# Fitting a Minibinder to a DUF1905 Protein

The target, a bacterial DUF1905 domain-containing protein: MTFTFDARLWRWREGSWFFVTLPHDVSDEIDDATAGMTGGFGAVKVAVRVGATEWSTSIFPSKEEKSFVLPVKKAVRSAEDLHEGSTTTFQLTLV

The starting binder, 85 residues long: SNAGLILAFAVFQVYKKRLEKEGKPSYQKNIKYLDKLLKELEKIKDKLSEKEIKELREKAKKMTNKELLDEARIGAAIVETLEDQ

The two are predicted to dock like this:
């Protein structure tokens, strides 16, 4: 099950950690597909692609964002030239 | 700066103790995940301020379970990015 969406990279507080927020419709579909099968804290394991870079991670529910949030590690940001405020296309596959 | 990791360490310790004390069977998945996350942070504990962790634990003890979960989710996301280094 693969989702394609555009999302904007944002910095968590004033730290070195960056996230994207999944669109609400994508987040709702993931909630439906993973009901009762989530990891700790409601984590959902995913494979992600941006441009030529692929990696695996978990997405987490966020009360503040009212959606899942996806952490975007430095190696990916460097490889795809992503910075705070960058918008790019994500392909996300449920694992 | 290691501030996010220090906060995560404190929150995980407090939240795990909280869930263990309350003792509901439904908490076991989260307790096991907290053990995994703490094990990862132990690998870099020498780089983290024990004093700051201790201070943040005192603040975390005042948080509700809902607030602890919210912070733990961010902490978990942060720790998972460490595993890819």
């Amino acid at each position: 099950m693969t989702f394609t969406f555009d999302a904007r990279l944002w910095r968590w507080r004033e730290g070195s950690w960056f996230f994207v927020t999944l669109p609400h419709d994508v987040s709702d579909e993931i909630d439906d597909a993973t009901a009762g099968m989530t990891g700790g804290f409601g984590a959902v394991k995913v494979a992600v692609r941006v441009g030529a870079t692929e990696w695996s991670t978990s997405i987490f529910p966020s009360k503040e964002e009212k959606s899942f949030v996806l952490p975007v590690k430095k190696a990916v940001r460097s490889a795809e030239d992503l910075h705070e405020g960058s918008t790019t296309t994500f392909q996300l596959t449920l694992v | 700066s290691n501030a996010g990791l220090i906060l995560a360490f404190a929150v995980f310790q407090v939240y795990k103790k909280r869930l263990e004390k309350e003792g509901k069977p439904s908490y076991q998945k989260n307790i096991k995940y907290l053990d995994k996350l703490l094990k990862e942070l132990e690998k870099i504990k020498d780089k983290l301020s024990e004093k700051e962790i201790k201070e943040l634990r005192e603040k975390a003890k005042k948080m509700t379970n809902k607030e602890l979960l919210d912070e733990a989710r961010i902490g978990a996301a942060i720790v998972e990015t460490l595993e890819d280094q």

The target's site offers aromatic side chains on loops (W12, W17, F41) and strands (F19, F60), along with positive charges (R13, K63, K73). The binder meets it with helices 1, 2 and 4. Every structure here is computed, and every binding outcome is inferred from those structures rather than measured.

Each step makes one or two swaps in the incumbent, the best binder so far.

## The aromatic surface and its edges

Problem: Is predicted binding lost with L to Y at position 7 and F to V at position 12?

Solution: Yes, predicted binding declines. On helix 1, the new tyrosine rests against target W12 and R13, but valine gives up phenylalanine's light touch on target F41. Binder N30 also loses its hydrogen bond to the F41 backbone. Either swap could be responsible, and neither is kept.

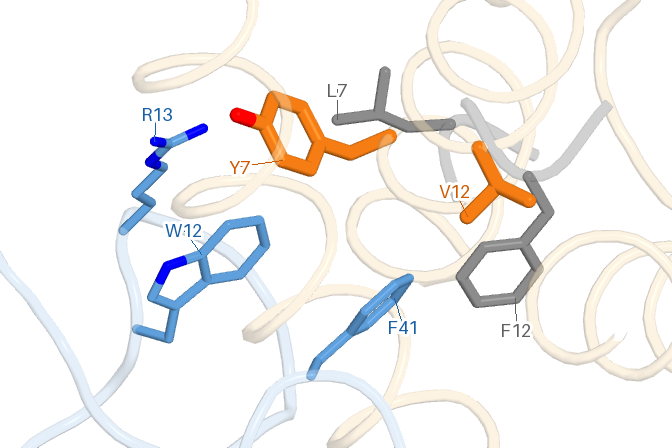
L to Y at position 7 and F to V at position 12, old side chains gray and new orange, with target W12, R13 and F41 in blue. Each close-up shows one of several predicted models, with close polar atoms joined by dashes; the text counts only contacts that most of the models share.

Problem: Would Y to E at position 33 let the binder outcompete the incumbent?

Solution: No, it is predicted to lose. Tyrosine on helix 2 lies against target G40, F41 and F60. Glutamate misses F60 and brings a charge to a nonpolar patch, probably a poor trade. The incumbent stays.

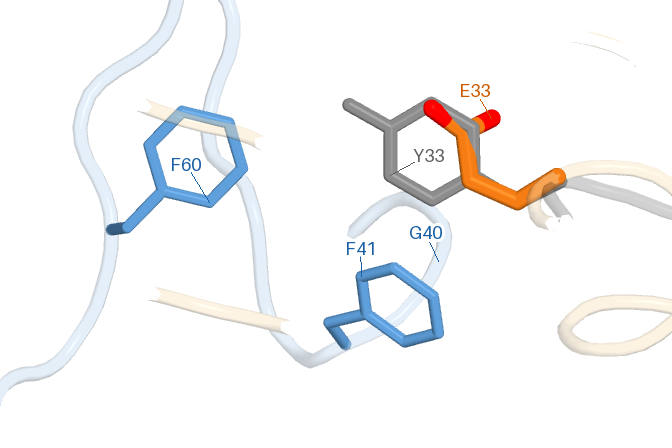
Y to E at position 33, with target G40, F41 and F60.

Problem: Does Y to L at position 33, with D to Q at position 84, undermine the incumbent's binding?

Solution: No, it keeps pace in the prediction, so the incumbent remains. Leucine also misses target F60, and binder E80 loses its hydrogen bonds to target S58. Glutamine trades a salt bridge with target K73 for hydrogen bonds to that residue and the target's S56 backbone, which may offset the losses.

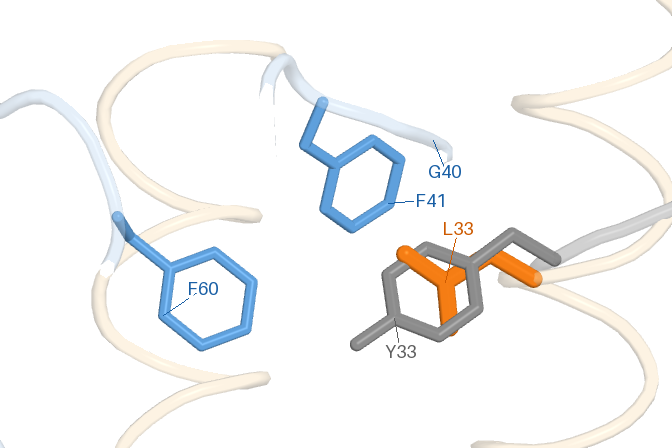
Y to L at position 33, with target G40, F41 and F60.

Problem: Does N to F at position 30, with I to Y at position 78, strengthen binding?

Solution: No, modelled binding gets far weaker, and both swaps are dropped. Phenylalanine still touches target F41 but cannot make asparagine's hydrogen bond to its backbone, and binder K29 loses its bond to target T38. Tyrosine at 78 keeps target W17 but loses W12.

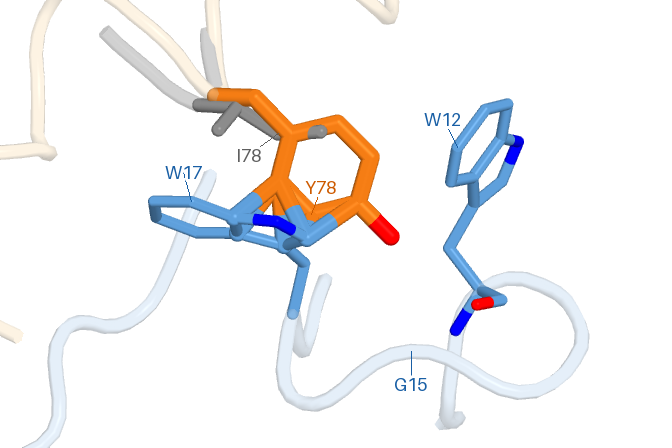
I to Y at position 78, with target W12, G15 and W17.

## Around target F41 and F60

Problem: Compared with the incumbent, has binding improved with L to I at position 7 and R to F at position 73?

Solution: No, predicted binding has declined sharply, so the incumbent holds. Arginine on helix 4 hydrogen-bonds to the target's F41 backbone while lying against F41, F60 and P61. Phenylalanine loses that bond and meets target F60, S62 and V69. Isoleucine at 7 makes no lasting contact.

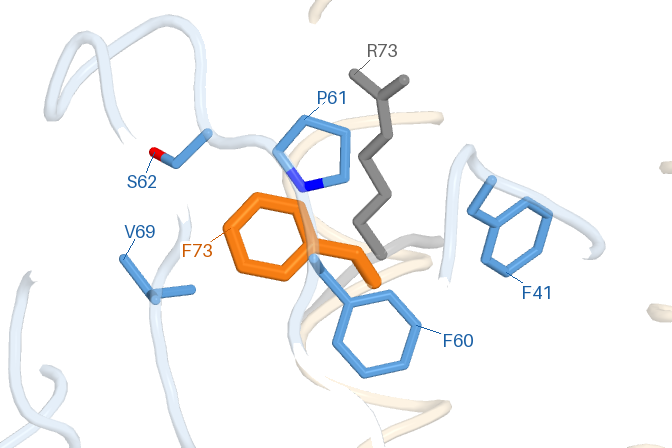
R to F at position 73, with target F41, F60, P61, S62 and V69.

Problem: True or false: with R to K at position 73, the binder holds less tightly than the incumbent.

Solution: True, it is predicted to bind less tightly, and arginine stays. Lysine keeps the charge, but its hydrogen bond goes to the backbone of target P61 instead of F41. Charge alone seems insufficient, and the reach and shape of arginine's tip probably matter.

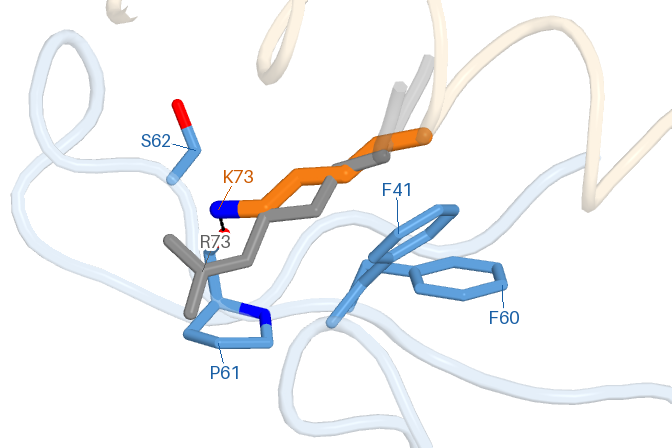
R to K at position 73, with target F41, F60, P61 and S62.

Problem: Is binding lost with Y to I at position 33?

Solution: Yes, computed binding declines, and the swap is discarded. Isoleucine touches target G40 and F41 but not F60, while F41 loses its contact with binder Y15 and its bond to binder N30. Being hydrophobic is apparently not enough here.

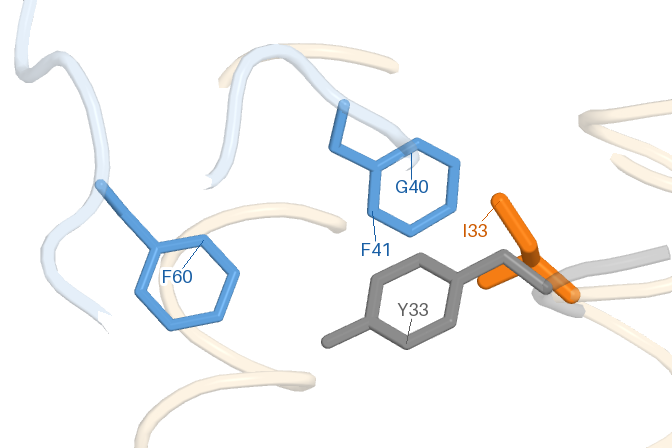
Y to I at position 33, with target G40, F41 and F60.

Problem: Would a variant with A to L at position 72 outcompete the incumbent?

Solution: No, it is expected to lose, so alanine remains. Both side chains touch target F41, but binder L37 now loses that contact. The extra bulk may disturb the fit around the ring, despite new contacts from binder D70 to target S62 and K63.

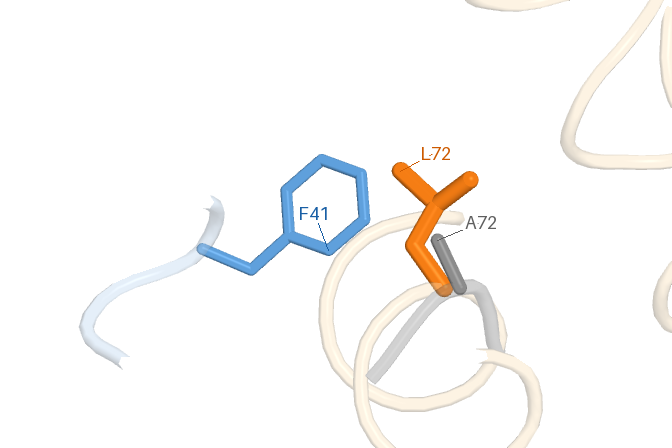
A to L at position 72, with target F41.

Problem: Does L to M at position 34 undermine what the incumbent does well?

Solution: No, it builds on it, with better predicted binding, and becomes the incumbent. Methionine meets target F41 as leucine does, while binder F12 settles against that ring and binder L37 leaves it. A flexible, unbranched chain may let the surrounding residues fit more snugly.

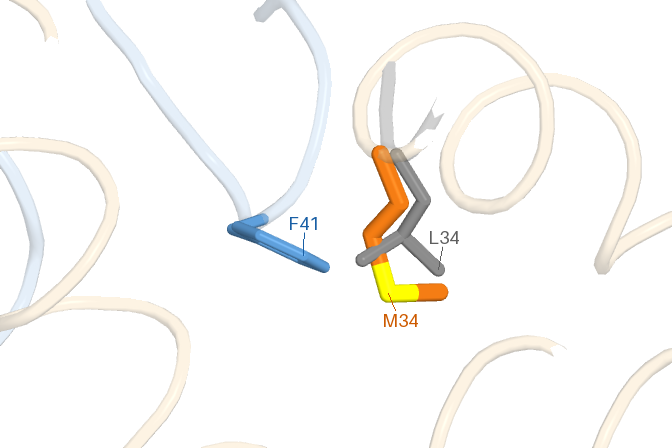
L to M at position 34, with target F41.

## The target's loops and their charges

Problem: Does Y to H at position 15, with D to E at position 84, strengthen binding?

Solution: No, predicted binding gets weaker, and neither is kept. Histidine still touches target F41, and glutamate still touches target K73. The visible losses lie elsewhere: binder F12 leaves target F41, and binder R73 leaves target F60.

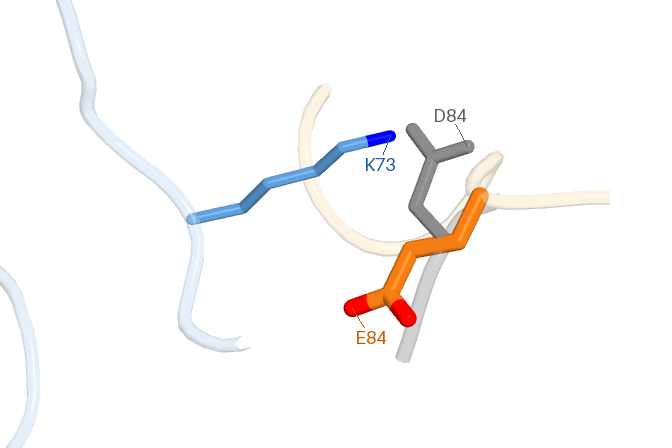
D to E at position 84, with target K73.

Problem: Relative to the incumbent, is binding improved by A to L at position 3 and N to T at position 30?

Solution: No, modelled binding has fallen steeply, and the incumbent stands. Position 3 has no stable target contact either way. Threonine touches target F41 without bonding to its backbone. Both replacements of binder N30 thus lose this bond, which suggests it matters, though neither comes alone.

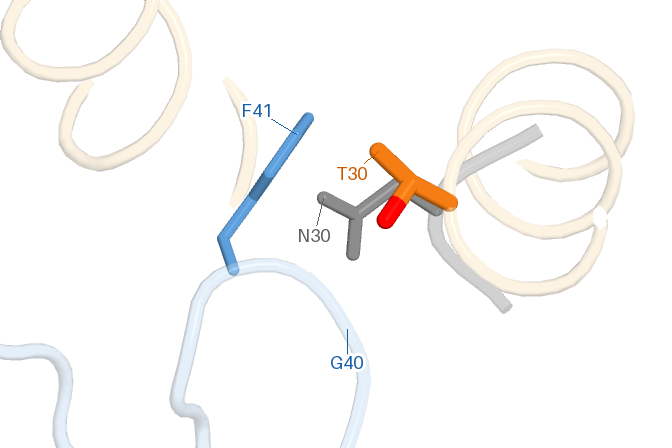
N to T at position 30, with target G40 and F41.

Problem: True or false: A to F at position 60, with E to A at position 71, loosens binding.

Solution: True, predicted binding is far poorer, and the pair is dropped. Alanine cannot form binder E71's salt bridge with target R13, while binder position 60, on helix 3, has no regular target contact in the incumbent. The variant cannot be placed reliably on the target, so any structural explanation is tentative.

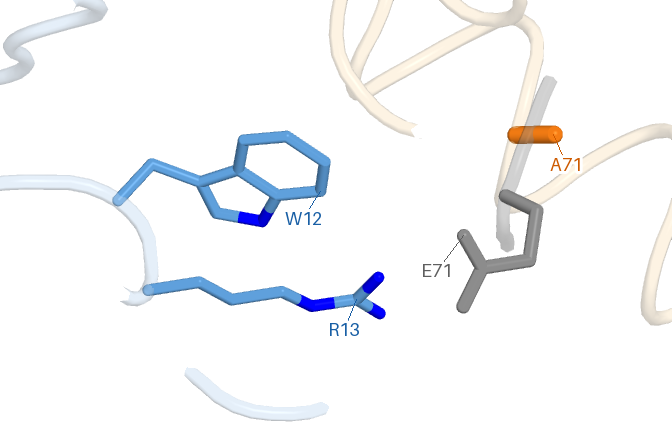
E to A at position 71, with the variant laid onto the earlier design's pose beside target W12 and R13.

## The target backbone at F41 and P61

Problem: Is binding lost with L to M at position 5 and R to M at position 73?

Solution: Yes, computed binding drops a long way, leaving the incumbent in place. Position 5 lets go of target W17. Methionine at 73 keeps target F41 and P61 but loses F60, and its side chain has no donor for the backbone hydrogen bond.

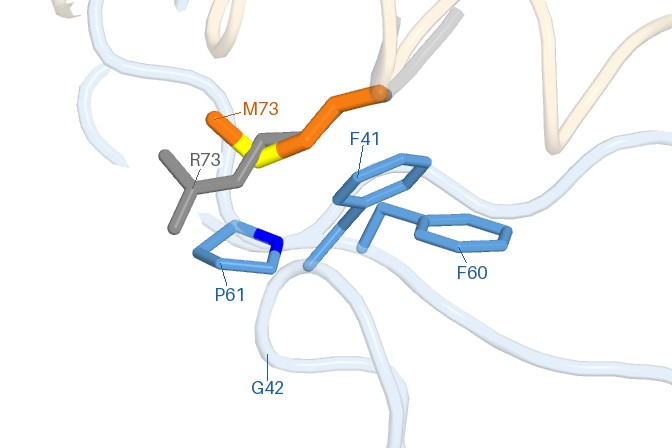
R to M at position 73, with target F41, G42, F60 and P61.

Problem: Would R to K at position 73, now alongside binder M34, outcompete the incumbent?

Solution: No, it is predicted to lose by a wide margin. Lysine again bonds to the backbone of target P61 rather than F41, and this time it also misses target F60. Arginine stays, and this lone swap reinforces the case for its particular geometry.

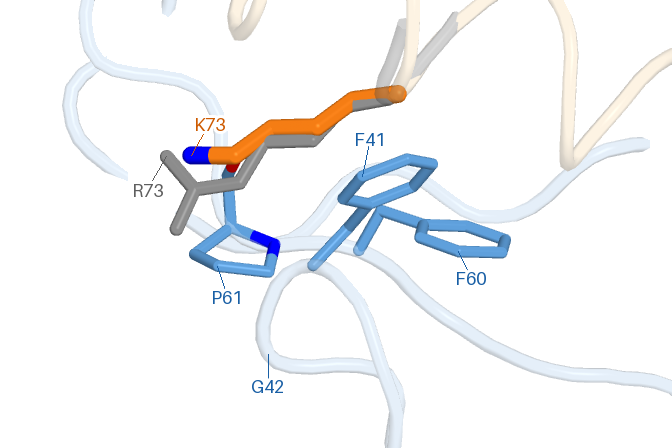
R to K at position 73, with target F41, G42, F60 and P61.

Problem: Does Y to L at position 33, with R to Y at position 73, undermine the incumbent's hold?

Solution: Yes, severely in the prediction, so neither is adopted. Both positions lose target F60, and position 73 loses its bond to the target's F41 backbone. A new hydrogen bond from the binder's I78 backbone to target W17 apparently cannot compensate.

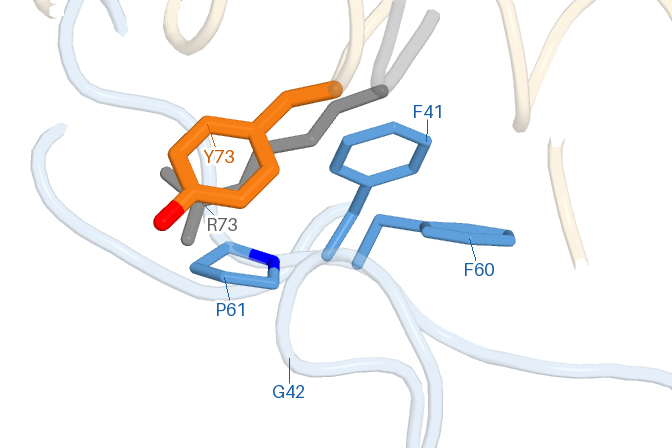
R to Y at position 73, with target F41, G42, F60 and P61.

## Beside target R13 and K63

Problem: Does S to L at position 1, with L to D at position 7, strengthen binding?

Solution: No, predicted binding gets much weaker, and the incumbent remains. Position 1 only grazes target S16 and W17, before and after. Aspartate gains a salt bridge with target R13 but surrenders leucine's contact with W12. Charge may sit poorly there, although the pair leaves the cause open.

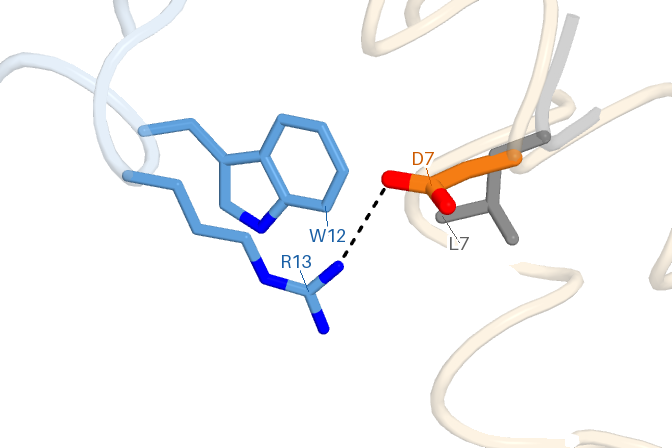
L to D at position 7, with target W12 and R13.

Problem: Against the incumbent, has binding improved with K to E at position 36 and K to E at position 66?

Solution: Yes, predicted binding has improved, and both swaps enter the incumbent. Lysine at 66 brushes the like-charged target K63, whereas glutamate forms a salt bridge with it. Position 36 makes no lasting contact but could help by making the binder more negative, so the credit cannot be divided.

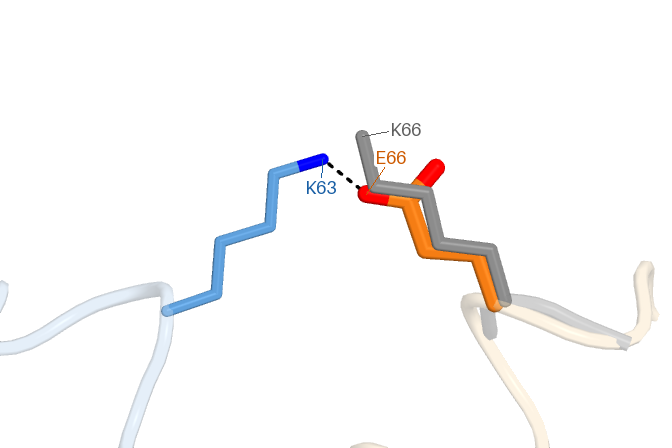
K to E at position 66, with target K63.

## The patch of target F19, F41 and F60

Problem: True or false: with A to S at position 72 and A to G at position 77, the binder holds less tightly.

Solution: False; modelled binding is roughly equal, and the incumbent keeps its alanines. Serine preserves the contact with target F41, consistent with a preference for small residues at 72. Glycine only skims target F19, F60 and P71, where alanine sits closely, while binder E80 gains a hydrogen bond to target T57.

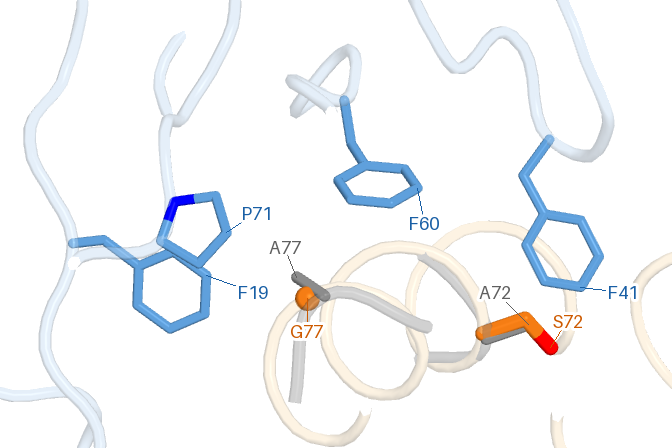
A to G at position 77 and A to S at position 72, with target F19, F41, F60 and P71.

Problem: Is binding lost with Y to F at position 33 and L to A at position 82?

Solution: No, predicted binding is gained, and this becomes the incumbent. Phenylalanine keeps target G40, F41 and F60, so tyrosine's hydroxyl looks dispensable. Alanine at 82 grazes target W17, where leucine has no regular contact. Binder E80 engages target T57, and binder D84 reaches target A75. Either swap may supply the gain.

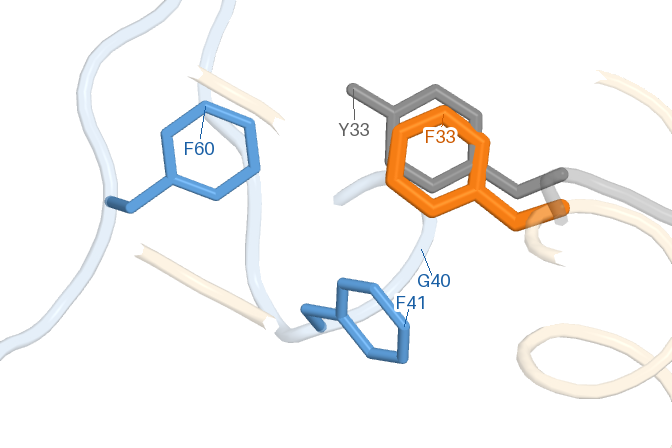
Y to F at position 33, with target G40, F41 and F60.

## The whole interface

The best design overall: SNAGLILAFAVFQVYKKRLEKEGKPSYQKNIKFMDELLKELEKIKDKLSEKEIKELREKAKKMTNEELLDEARIGAAIVETAEDQ

It carries Y to F at position 33, L to M at position 34, K to E at positions 36 and 66, and L to A at position 82. Its predicted binding is far better than the starting binder's, and its interface is modelled with confidence.

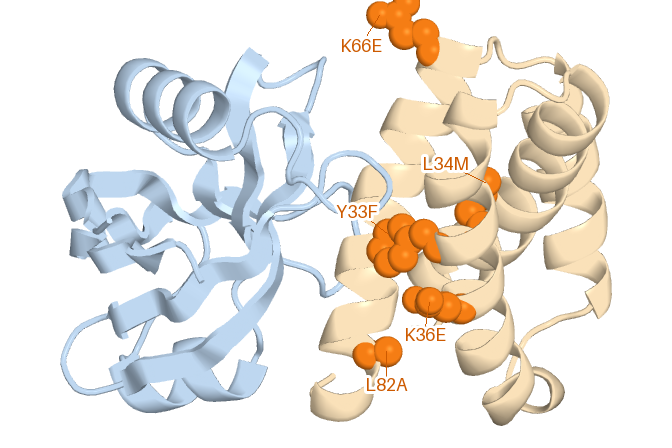
The final complex, target pale blue and binder pale orange, with side chains that differ from the start as orange spheres.

What does this target want? The predictions favor a close, largely nonpolar fit around its F41, with methionine at binder position 34 and a small residue at 72. They favor an aromatic ring at 33 that also reaches target F60, although leucine there keeps pace in one pairing. They also favor hydrogen bonds to the target's F41 backbone from binder R73 and N30, with firmer evidence for the arginine, since lysine alone fails to replace it.

Around this center, the favored design keeps binder L5, L7 and I78 against the target's tryptophans, and binder E71 paired with target R13. Glutamates at 36 and 66 help as a pair, though the salt bridge to target K63 does not persist in the final model.

The predictions argue against replacing binder R73, putting glutamate or isoleucine at 33, or adding leucine's bulk at 72. Paired swaps also suggest caution with binder L7, N30 and E71. A new salt bridge or hydrogen bond does not ensure better predicted binding when existing contacts are lost along the way.